Mutating an antibody Fv against a HicA family toxin, one design at a time

The target is a type II toxin-antitoxin system HicA family toxin from Candidatus Paceibacterota.

Target sequence: MGNLPRKRKKILAVLECLGFVLDVGTGRGGHYKYRHPSRVPIVDNQRPFIMVPRHDFEHGNLHQIIERELMCFGFSKKEIKDCC

Starting antibody Fv, with HC and LC for the heavy and light variable domains, each numbered straight along its chain: VH: QVQLQQPGAELVMPGASVKLSCKASGYTFTSSFMHWVKQRPGEGLEWIGEIFVVLGFTNDNQKFKGKATLTVDKSSSTAYMQLSSLTSEDSAVYYCAREQMGEDPTLAMDYWGQGTSVTVSS VL: DIQMTQSPSSLSASLGGKVTITCKASQDIYSSLAWYQHKPGKGPRLLIHYASTLFPGIPSRFSGSGSGRDYSFSISNLEPVDIATYYCLQTYDPWTFGAGTKLELK

Computed backbone of the complex, before any changes:
């Protein structure tokens, strides 16, 4: 089973716990960008931010997508779980 | 072009171990998970587990705990699965399959090897 | 573990026809489902991911739908090259395949 909660508000709390910061200058397209001040992606095709929709998404698989993206920043499943 | 090369066949003795290889080319090996899948003769596909190549983190199907061990050699772009304590139940075709990582992941195995047929002699 | 109940186990259909295969999950998998084609002597081929998203290069006569626990896969305008076994795969966690559906042409 994945570590991330499905609810948007809880996912945002996990991102903040892991040290991600909202990029306030990017309020376009119905998504927020979350950047990490000291972590860079460890895989080639991961942009240096995580996109989170402005609206709830608990009925889809975005939490699994975000968990995969967090691993692309080098976080272990244990580190992610500790912030849940 | 993405390719996953596997040896065609392995004949092994009961009780032994075998280490199956999967050589990747045509993409960035470290930007992926590698998955392994089993298919016994006349049966369906069964997921064995996954390894996150860049960090070596694994997630295994509970049914294969103690049977299958997943590793990678990043310098040769090769993934490995070791099967231990072989029995006739381990006679099967074993596939490796890639999951591409990065933004907007598919959460699916998109490219597969041709499989290695393992026969455990009786 | 999440169990995937795939139906039917086998099908016979005519060239140019349409078939539908179903998979039911033992719990909600939130559309984390893929469909594969598998022919003897080859590795499986990804057709559809996220329940309904066609993988690049796959013909549009393949389609998928569903949500929650109930998912469907269809092939329209059947061709001889569609003779294969088809599997659903849930990718919620841990990953599990359906039992497969063998498609034959009449």
């Amino acid at each position: 089973m994945g570590n991330l909660p499905r609810k948007r508000k809880k996912i945002l709390a996990v991102l903040e716990c892991l040290g991600f910061v909202l990029d306030v200058g990017t309020g376009r397209g119905g998504h927020y960008k979350y950047r990490h001040p000291s972590r860079v992606p460890i895989v080639d095709n991961q942009r240096p931010f995580i996109m989170v929709p402005r609206h709830d998404f608990e009925h889809g698989n975005l939490h699994q997508i975000i968990e995969r993206e967090l691993m692309c920043f080098g976080f272990s499943k244990k580190e992610i779980k500790d912030c849940c | 072009q993405v390719q996953l090369q596997q040896p065609g066949a392995e004949l092994v003795m009961p009780g032994a171990s075998v280490k199956l290889s999967c050589k990747a080319s045509g993409y960035t090996f470290t930007s992926s998970f590698m998955h392994w899948v089993k298919q016994r003769p006349g049966e369906g596909l069964e997921w064995i587990g996954e390894i996150f190549v860049v960090l070596g983190f694994t997630n295994d199907n509970q049914k294969f705990k103690g049977k299958a061990t997943l590793t990678v050699d990043k310098s040769s772009s090769t993934a490995y699965m070791q099967l231990s304590s072989l029995t006739s139940e381990d006679s099967a075709v074993y596939y490796c399959a890639r999951e591409q990582m990065g933004e907007d992941p598919t959460l699916a195995m998109d490219y597969w090897g041709q499989g290695t047929s393992v026969t455990v002699s009786s | 573990d999440i169990q995937m109940t795939q139906s039917p186990s086998s099908l016979s259909a005519s060239l140019g026809g349409k078939v539908t295969i179903t998979c039911k999950a033992s719990q909600d998998i939130y559309s984390s489902l893929a469909w594969y084609q598998h022919k003897p002597g080859k590795g499986p081929r990804l057709l559809i991911h996220y329940a309904s998203t066609l993988f690049p290069g796959i013909p549009s006569r393949f389609s998928g739908s569903g949500s929650g626990r109930d998912y469907s896969f269809s092939i329209s305008n059947l061709e001889p090259v569609d003779i294969a076994t088809y599997y659903c795969l849930q990718t919620y966690d841990p990953w599990t395949f359906g039992a497969g559906t063998k498609l034959e042409l009449k």

Every structure and every binding effect described here is a computational prediction, not a lab measurement.

1. The first design made two edits, HC F33Y in CDR-H1 and HC E50W in CDR-H2. HC Phe33 had packed on the target's Arg68 and Met71, and HC Glu50 had formed a salt bridge with the same Arg68. Together the edits were predicted to render the binder less potent at binding the target, so the starting design stayed as the running best. Neither new side chain settled into a placement the model was sure of. A likely factor is that Trp has no charge to offer Arg68, but the pair can't be separated.

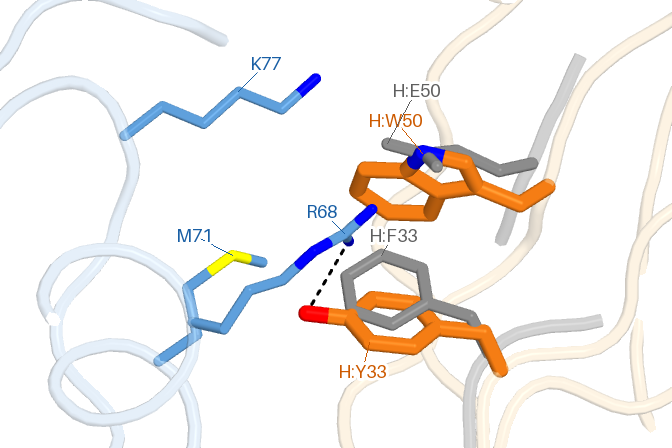
HC F33Y and HC E50W, with the old side chains in gray, the new ones in orange and the target's Arg68, Met71 and Lys77 in blue. Here and below, any dashes link polar atoms that lie close in one sampled model; a bond that most other predictions lack is treated as absent in the text.

2. Next came LC Y92F in CDR-L3. LC Tyr92 had hydrogen-bonded to the target's Arg6, made a backbone hydrogen bond to Gln64 and packed on Gln64. The predicted outcome was a binder likely looser than the running best, and the edit was dropped. LC Phe92 still packed on Gln64 and also on His63, but both hydrogen bonds were gone. Phe lacks Tyr's hydroxyl, which fits the lost Arg6 bond, though the contacts don't prove that this caused the drop.

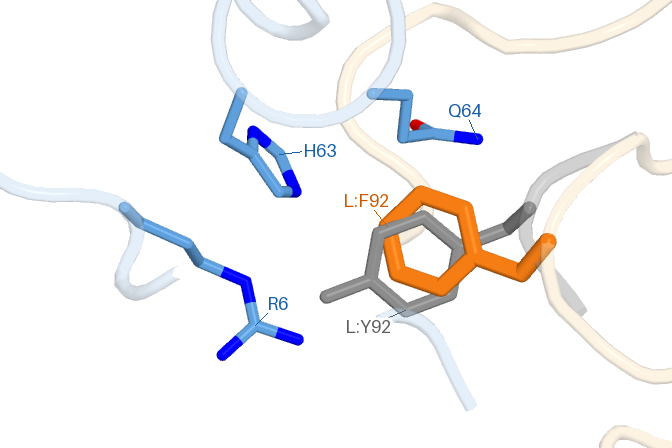
LC Y92F beside the target's Arg6, His63 and Gln64.

3. This design carried HC E99Q, in CDR-H3. HC Glu99 had formed a salt bridge with the target's Arg68. In this binder, E99Q was predicted to reduce binding, and the running best didn't change. HC Gln99 kept a hydrogen bond to Arg68 and packed on it, while elsewhere HC Glu103 lost its salt bridge with Arg47. The probable reason is charge: Gln is nearly the same size as Glu but neutral, so it makes a weaker partner for an Arg.

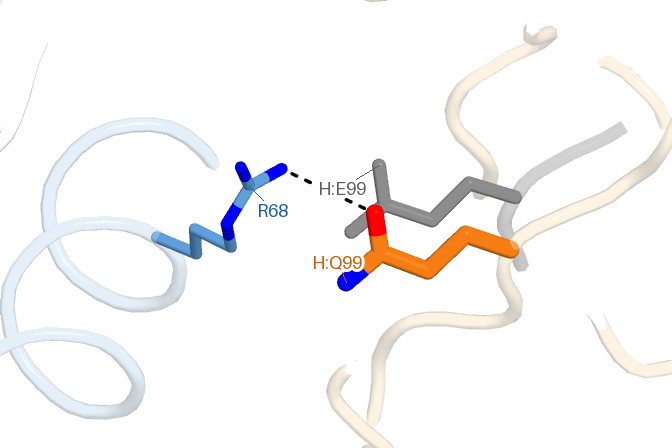
HC E99Q facing the target's Arg68.

4. LC Y50W swapped one aromatic for a larger one in CDR-L2, where LC Tyr50 had packed on the target's Asn61. The edit was predicted to leave the binder probably less potent at binding the target, with some doubt, and it wasn't kept. LC Trp50 still packed on Asn61 and added Ile65. On contacts alone that looks like a gain, so they don't explain the result.

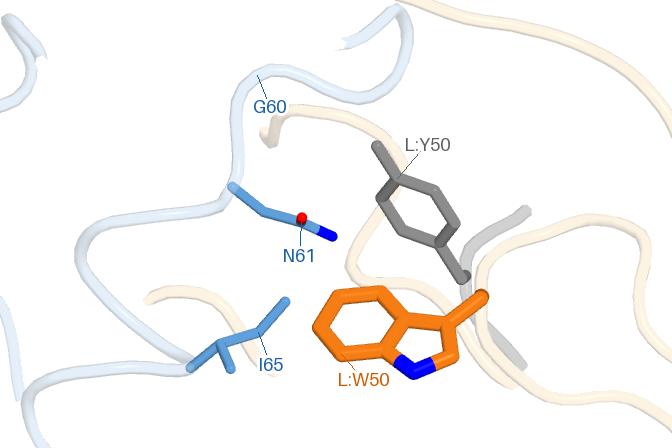
LC Y50W near the target's Gly60, Asn61 and Ile65.

5. Two CDR-H3 edits came together here, HC Q100V and HC P105R. HC Gln100 had only grazed the target's Asn45, while HC Pro105 had packed on Ile65. The prediction was a binder likely on par with the running best, so nothing was carried forward. HC Val100 made no lasting contact. HC Arg105 stayed on Ile65 and gained a salt bridge with Glu69, but it also sat near the like-charged Arg47. HC Leu107 lost its packing on Gln64 and Arg68, and HC Glu103 its backbone pairing with Asn45. Gains and losses may simply have cancelled.

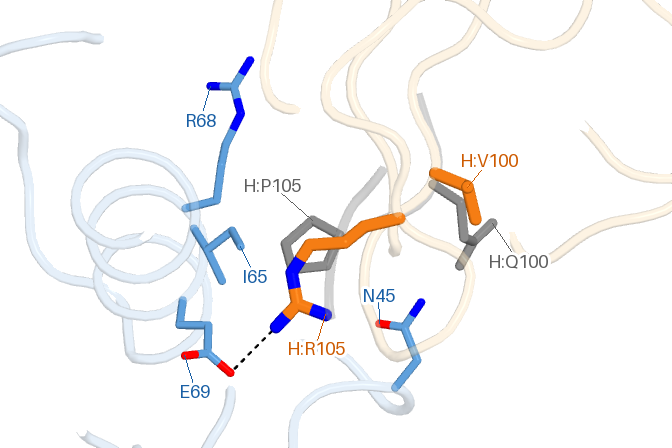
HC P105R and HC Q100V with the target's Asn45, Ile65, Arg68 and Glu69.

6. HC T28Y put a big aromatic in CDR-H1, where HC Thr28 had made a hydrogen bond to the target's Asp44. In this binder, T28Y was predicted to reduce binding by a large margin, and it was discarded. The model couldn't place HC Tyr28 with any confidence, so there is no new contact to read. Tyr is much bulkier than Thr, and it may not fit in the space the smaller residue used.

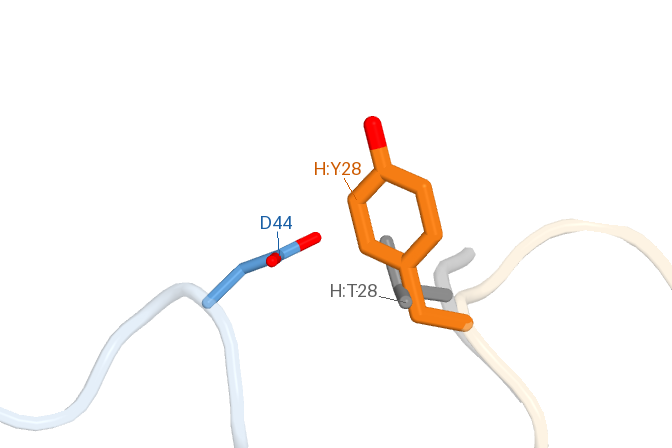
HC T28Y and the target's Asp44.

7. LC Y92G went back to CDR-L3 and removed the side chain altogether. As before, LC Tyr92 had bonded to the target's Arg6 and had both bonded to and packed on Gln64. The edit was predicted to render the binder more potent at binding the target, and Y92G became part of the running best. LC Gly92 had little more than a glancing contact with Gln64, and LC Thr91 lost its backbone hydrogen bond there. In exchange, HC Phe52 packed on Ile42 and LC Ser32 hydrogen-bonded to Asn61. Those gains may help, but they don't clearly outweigh what was lost, so the cause stays open.

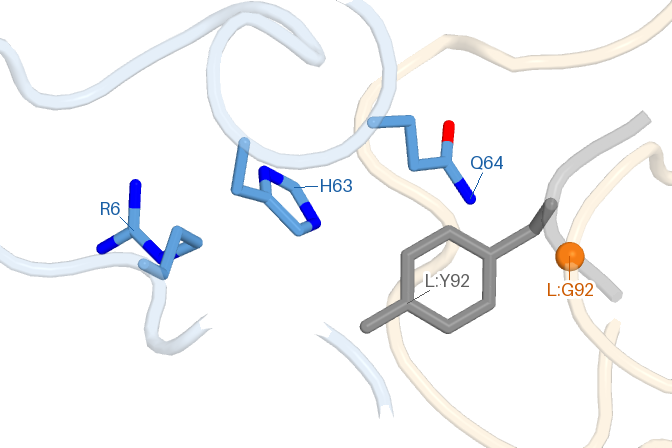
LC Y92G with the target's Arg6, His63 and Gln64.

8. HC S31N, in CDR-H1, was tried on top of Y92G. HC Ser31 had packed on the target's Val43, and its side chain had hydrogen-bonded to the backbone of Asp44. The predicted result was a binder likely tighter than the running best, so S31N was carried forward too. HC Asn31 showed the same two contacts as Ser. The contact picture therefore gives no reason for the improvement, beyond showing that the larger amide was tolerated.

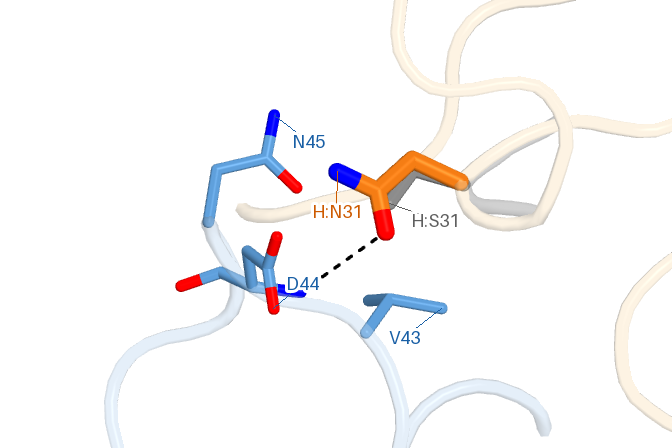
HC S31N against the target's Val43, Asp44 and Asn45.

9. This design paired HC P105R with LC Y30E. HC Pro105 had packed on the target's Ile65, and LC Tyr30, in CDR-L1, on Arg6, Asn61 and His63. In this binder, the pair was predicted to reduce binding, and neither edit was kept. HC Arg105 formed a salt bridge with Glu69 and a hydrogen bond to Gln46, and LC Glu30 formed a salt bridge with Arg6. Against that, LC Asp93 lost its salt bridge with Lys77 and LC Ser32 its bond to Asn61. The new charge pairs apparently didn't make up for the lost contacts, and the blame can't be split between the edits.

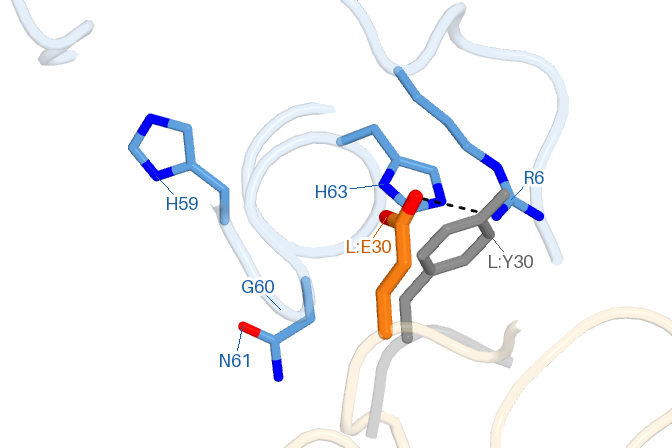
LC Y30E with the target's Arg6, His59, Gly60, Asn61 and His63.

10. Two acids went into the light chain at once, LC Y30D and LC G92D. LC Tyr30 had packed on the target's Arg6, Asn61 and His63, while LC Gly92 had scarcely touched Gln64. The two edits were predicted to render the binder far less potent at binding the target, and the running best stood. LC Asp30 packed on Arg6 and Gly60, and LC Asp92 made a salt bridge with Arg6 and a hydrogen bond to Gln64. Those contacts look favorable, so the size of the drop isn't explained by them. Loss of the Tyr ring is one possible contributor.

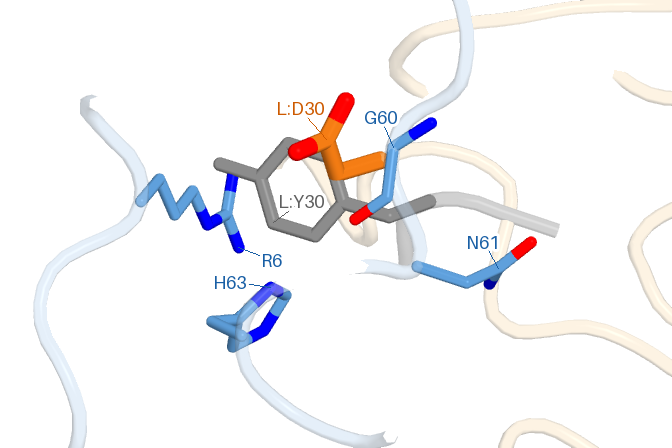
LC Y30D by the target's Arg6, Gly60, Asn61 and His63.

11. HC P105F and LC Y30D were combined next. HC Pro105 had packed on the target's Ile65, and LC Tyr30 on Arg6, Asn61 and His63. The predicted outcome was a binder likely looser than the running best, so both edits were dropped. HC Phe105 covered Ile65, Arg68 and Glu69, and the side chain of LC Asp30 hydrogen-bonded to the backbone of Gly60. Elsewhere, HC Met101 lost its backbone hydrogen bond to Asn45. That loss may have mattered, but the design doesn't show which edit was responsible.

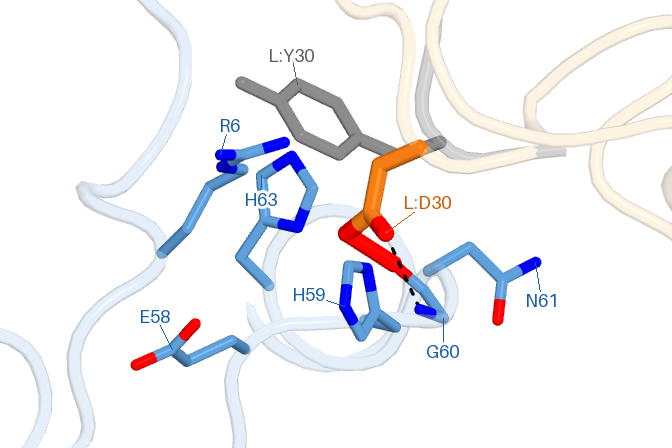
LC Y30D among the target's Arg6, Glu58, His59, Gly60, Asn61 and His63.

12. HC N31R and LC D93G came as a pair. HC Asn31 had packed on the target's Val43 and bonded to the backbone of Asp44, while LC Asp93, in CDR-L3, had packed on Met1 and formed a salt bridge with Lys77. In this binder, the pair was predicted to reduce binding severely, and it was rejected. HC Arg31 gained a salt bridge with Asp44, but LC Gly93 held no steady contact, and HC Glu50 also lost a salt bridge with Lys77. Removing acidic partners from a Lys is a plausible reason, though Arg31 may have contributed.

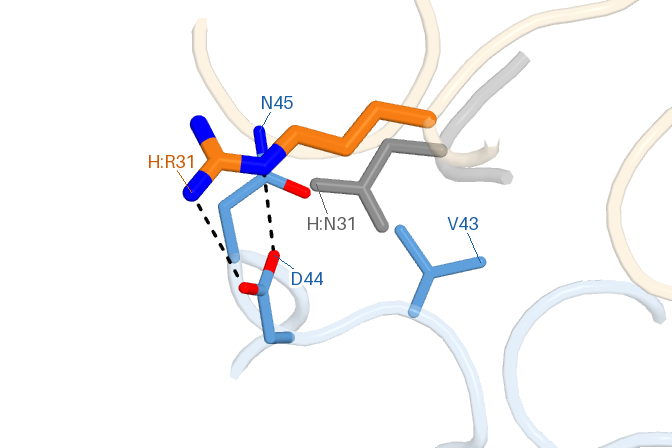
HC N31R next to the target's Val43, Asp44 and Asn45.

13. LC D93S tested that light-chain position alone. LC Asp93 had the same packing on the target's Met1 and the same salt bridge with Lys77. The edit was predicted to render the binder less potent at binding the target, and Asp stayed. LC Ser93 only brushed Met1 and Gly2, and HC Pro105 lost its packing on Ile65. Ser is polar but uncharged, so the likely cost is the charge pairing with Lys77.

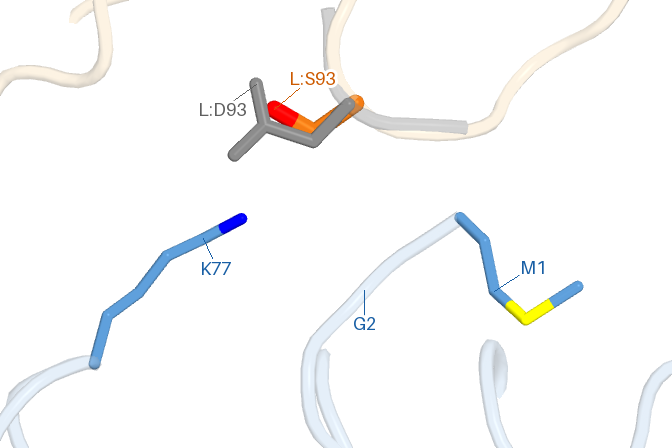
LC D93S with the target's Met1, Gly2 and Lys77.

14. HC P105M was a single edit in CDR-H3, where HC Pro105 had packed on the target's Ile65. The prediction was a binder likely tighter than the running best, and Met105 was carried forward. HC Met105 kept Ile65 and also packed on Arg68. Its longer nonpolar side chain probably helps by covering more of the target.

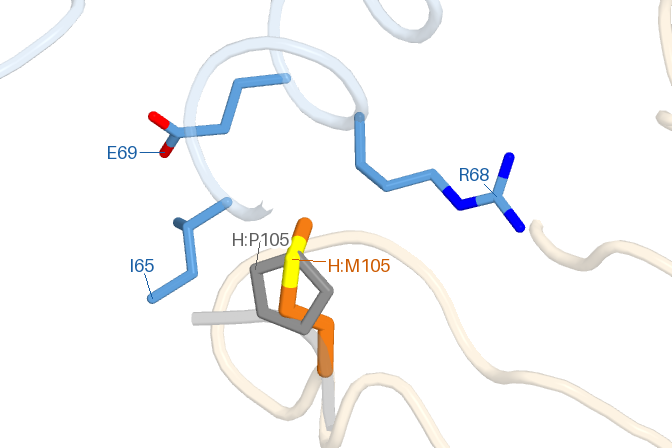
HC P105M over the target's Ile65, Arg68 and Glu69.

15. HC E99V and HC M105Y were made together. HC Glu99 had its salt bridge with the target's Arg68, and HC Met105 packed on Ile65 and Arg68. In this binder, the two edits were predicted to reduce binding by a wide margin, so neither was kept. HC Val99 had no steady contact, and HC Tyr105 packed only on Ile65. Val can't pair with a charged Arg, which probably accounts for part of the loss, but Tyr105 isn't tested separately here.

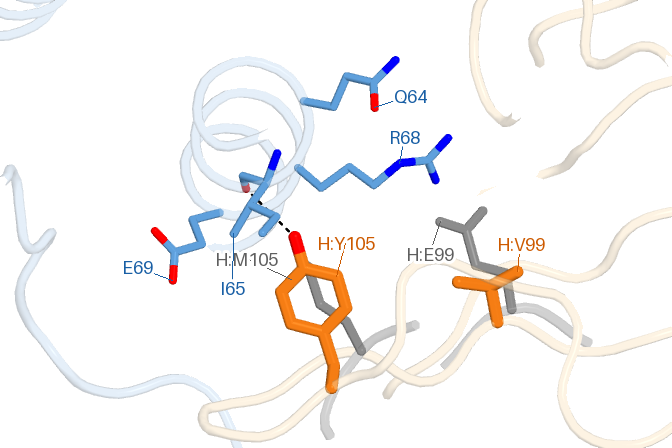
HC M105Y and HC E99V with the target's Gln64, Ile65, Arg68 and Glu69.

16. LC G92S restored a small side chain in CDR-L3, where LC Gly92 had just skimmed the target's Gln64. The edit was predicted to render the binder neither more nor less potent at binding the target, and Gly stayed. LC Ser92 gained a hydrogen bond to Gln64, while HC Leu107 lost its packing on Arg68. One may have offset the other.

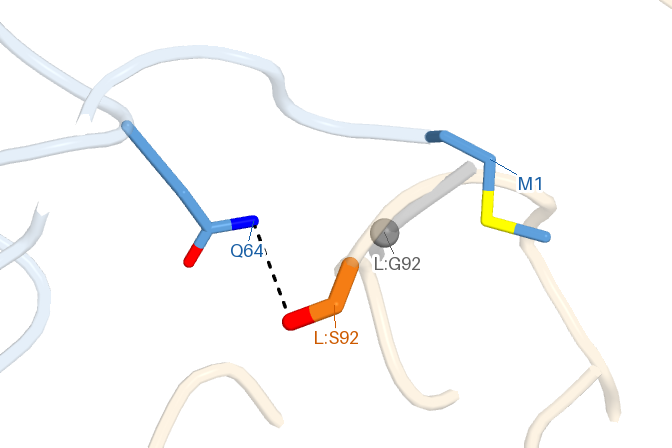
LC G92S near the target's Met1 and Gln64.

17. HC F57W, in CDR-H2, was combined with HC M105Y. HC Phe57 had packed on the target's Ser76, and HC Met105 on Ile65 and Arg68. The predicted result was a binder likely tighter than the running best, and both edits were carried forward. HC Trp57 spread over Gly74, Phe75 and Ser76. HC Tyr105 packed on Ile65, Arg68, Glu69 and Cys72 and hydrogen-bonded to Gln46. Larger aromatic surface at both places is the likely reason, but the two contributions can't be told apart.

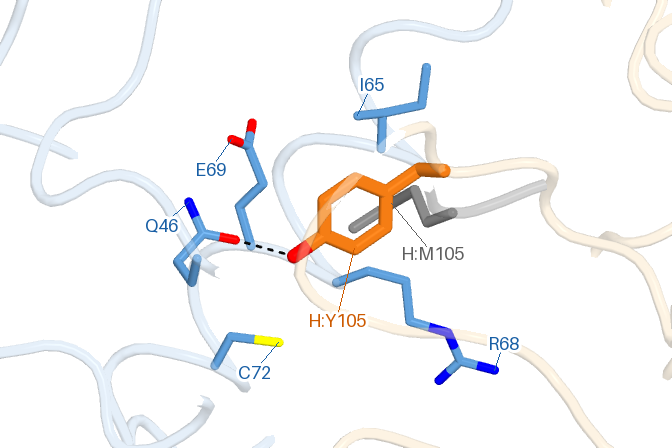
HC M105Y with the target's Gln46, Ile65, Arg68, Glu69 and Cys72.

18. HC E99D shortened the acid in CDR-H3 that paired with the target's Arg68. In this binder, E99D was predicted to reduce binding, and Glu stayed. HC Asp99 still formed the salt bridge, but HC Asn31 lost its hydrogen bond to Asn45, and HC Phe52 and HC Tyr105 both lost their packing on Cys72. Asp is one carbon shorter than Glu, so keeping the bridge may have come at the expense of neighboring contacts.

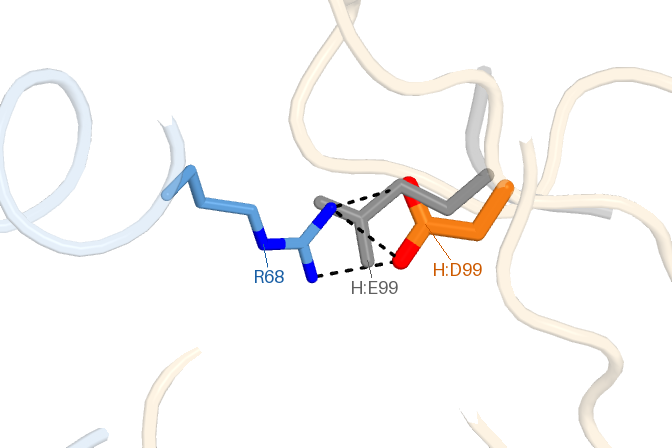
HC E99D and the target's Arg68.

The overall best was the design from paragraph 17, carrying HC S31N, HC F57W, HC P105Y and LC Y92G, and it was predicted to bind far better than the start.

Final sequence: VH: QVQLQQPGAELVMPGASVKLSCKASGYTFTNSFMHWVKQRPGEGLEWIGEIFVVLGWTNDNQKFKGKATLTVDKSSSTAYMQLSSLTSEDSAVYYCAREQMGEDYTLAMDYWGQGTSVTVSS VL: DIQMTQSPSSLSASLGGKVTITCKASQDIYSSLAWYQHKPGKGPRLLIHYASTLFPGIPSRFSGSGSGRDYSFSISNLEPVDIATYYCLQTGDPWTFGAGTKLELK

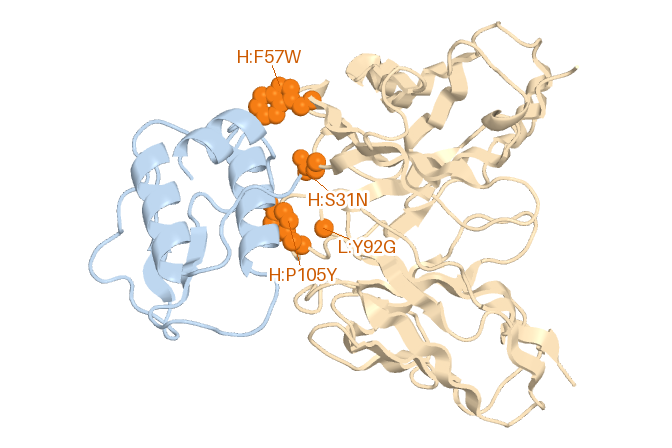
The whole final complex, with the target in pale blue, the binder in pale orange and the side chains that differ from the start as orange spheres.

What does this target want from a binder? The predictions favor acids facing its basic residues. HC 99 should stay Glu for Arg68: Gln and Asp each lost ground alone, and Val did in a pair. LC 93 should stay Asp for Lys77, since Ser was worse alone and Gly was far worse in a pair. An acid near a basic residue isn't enough by itself, though, because the designs with Asp or Glu at LC 30 all fell short. Those always came with a second edit, so keeping Tyr there is only a cautious preference.

HC 105 favors a side chain with reach over Ile65 and Arg68. Met beat Pro on its own, and Tyr did well alongside HC F57W but not alongside HC E99V. Arg and Phe never helped, though they were only tried in pairs. A broad aromatic at HC 57 looks promising on the same shared evidence.

Elsewhere, size needs care. HC 28 favors the small Thr over Tyr, and HC 31 favors Asn over Ser, with Arg doing badly only in a pair. LC 92 favors Gly, with Ser about equal and Phe worse than the original Tyr. LC 50 probably prefers Tyr to Trp. HC Phe33 and HC Glu50 are best left alone, as replacing both together was worse. The main things to avoid are giving up the acids that face Arg68 and Lys77, and forcing bulk into HC 28.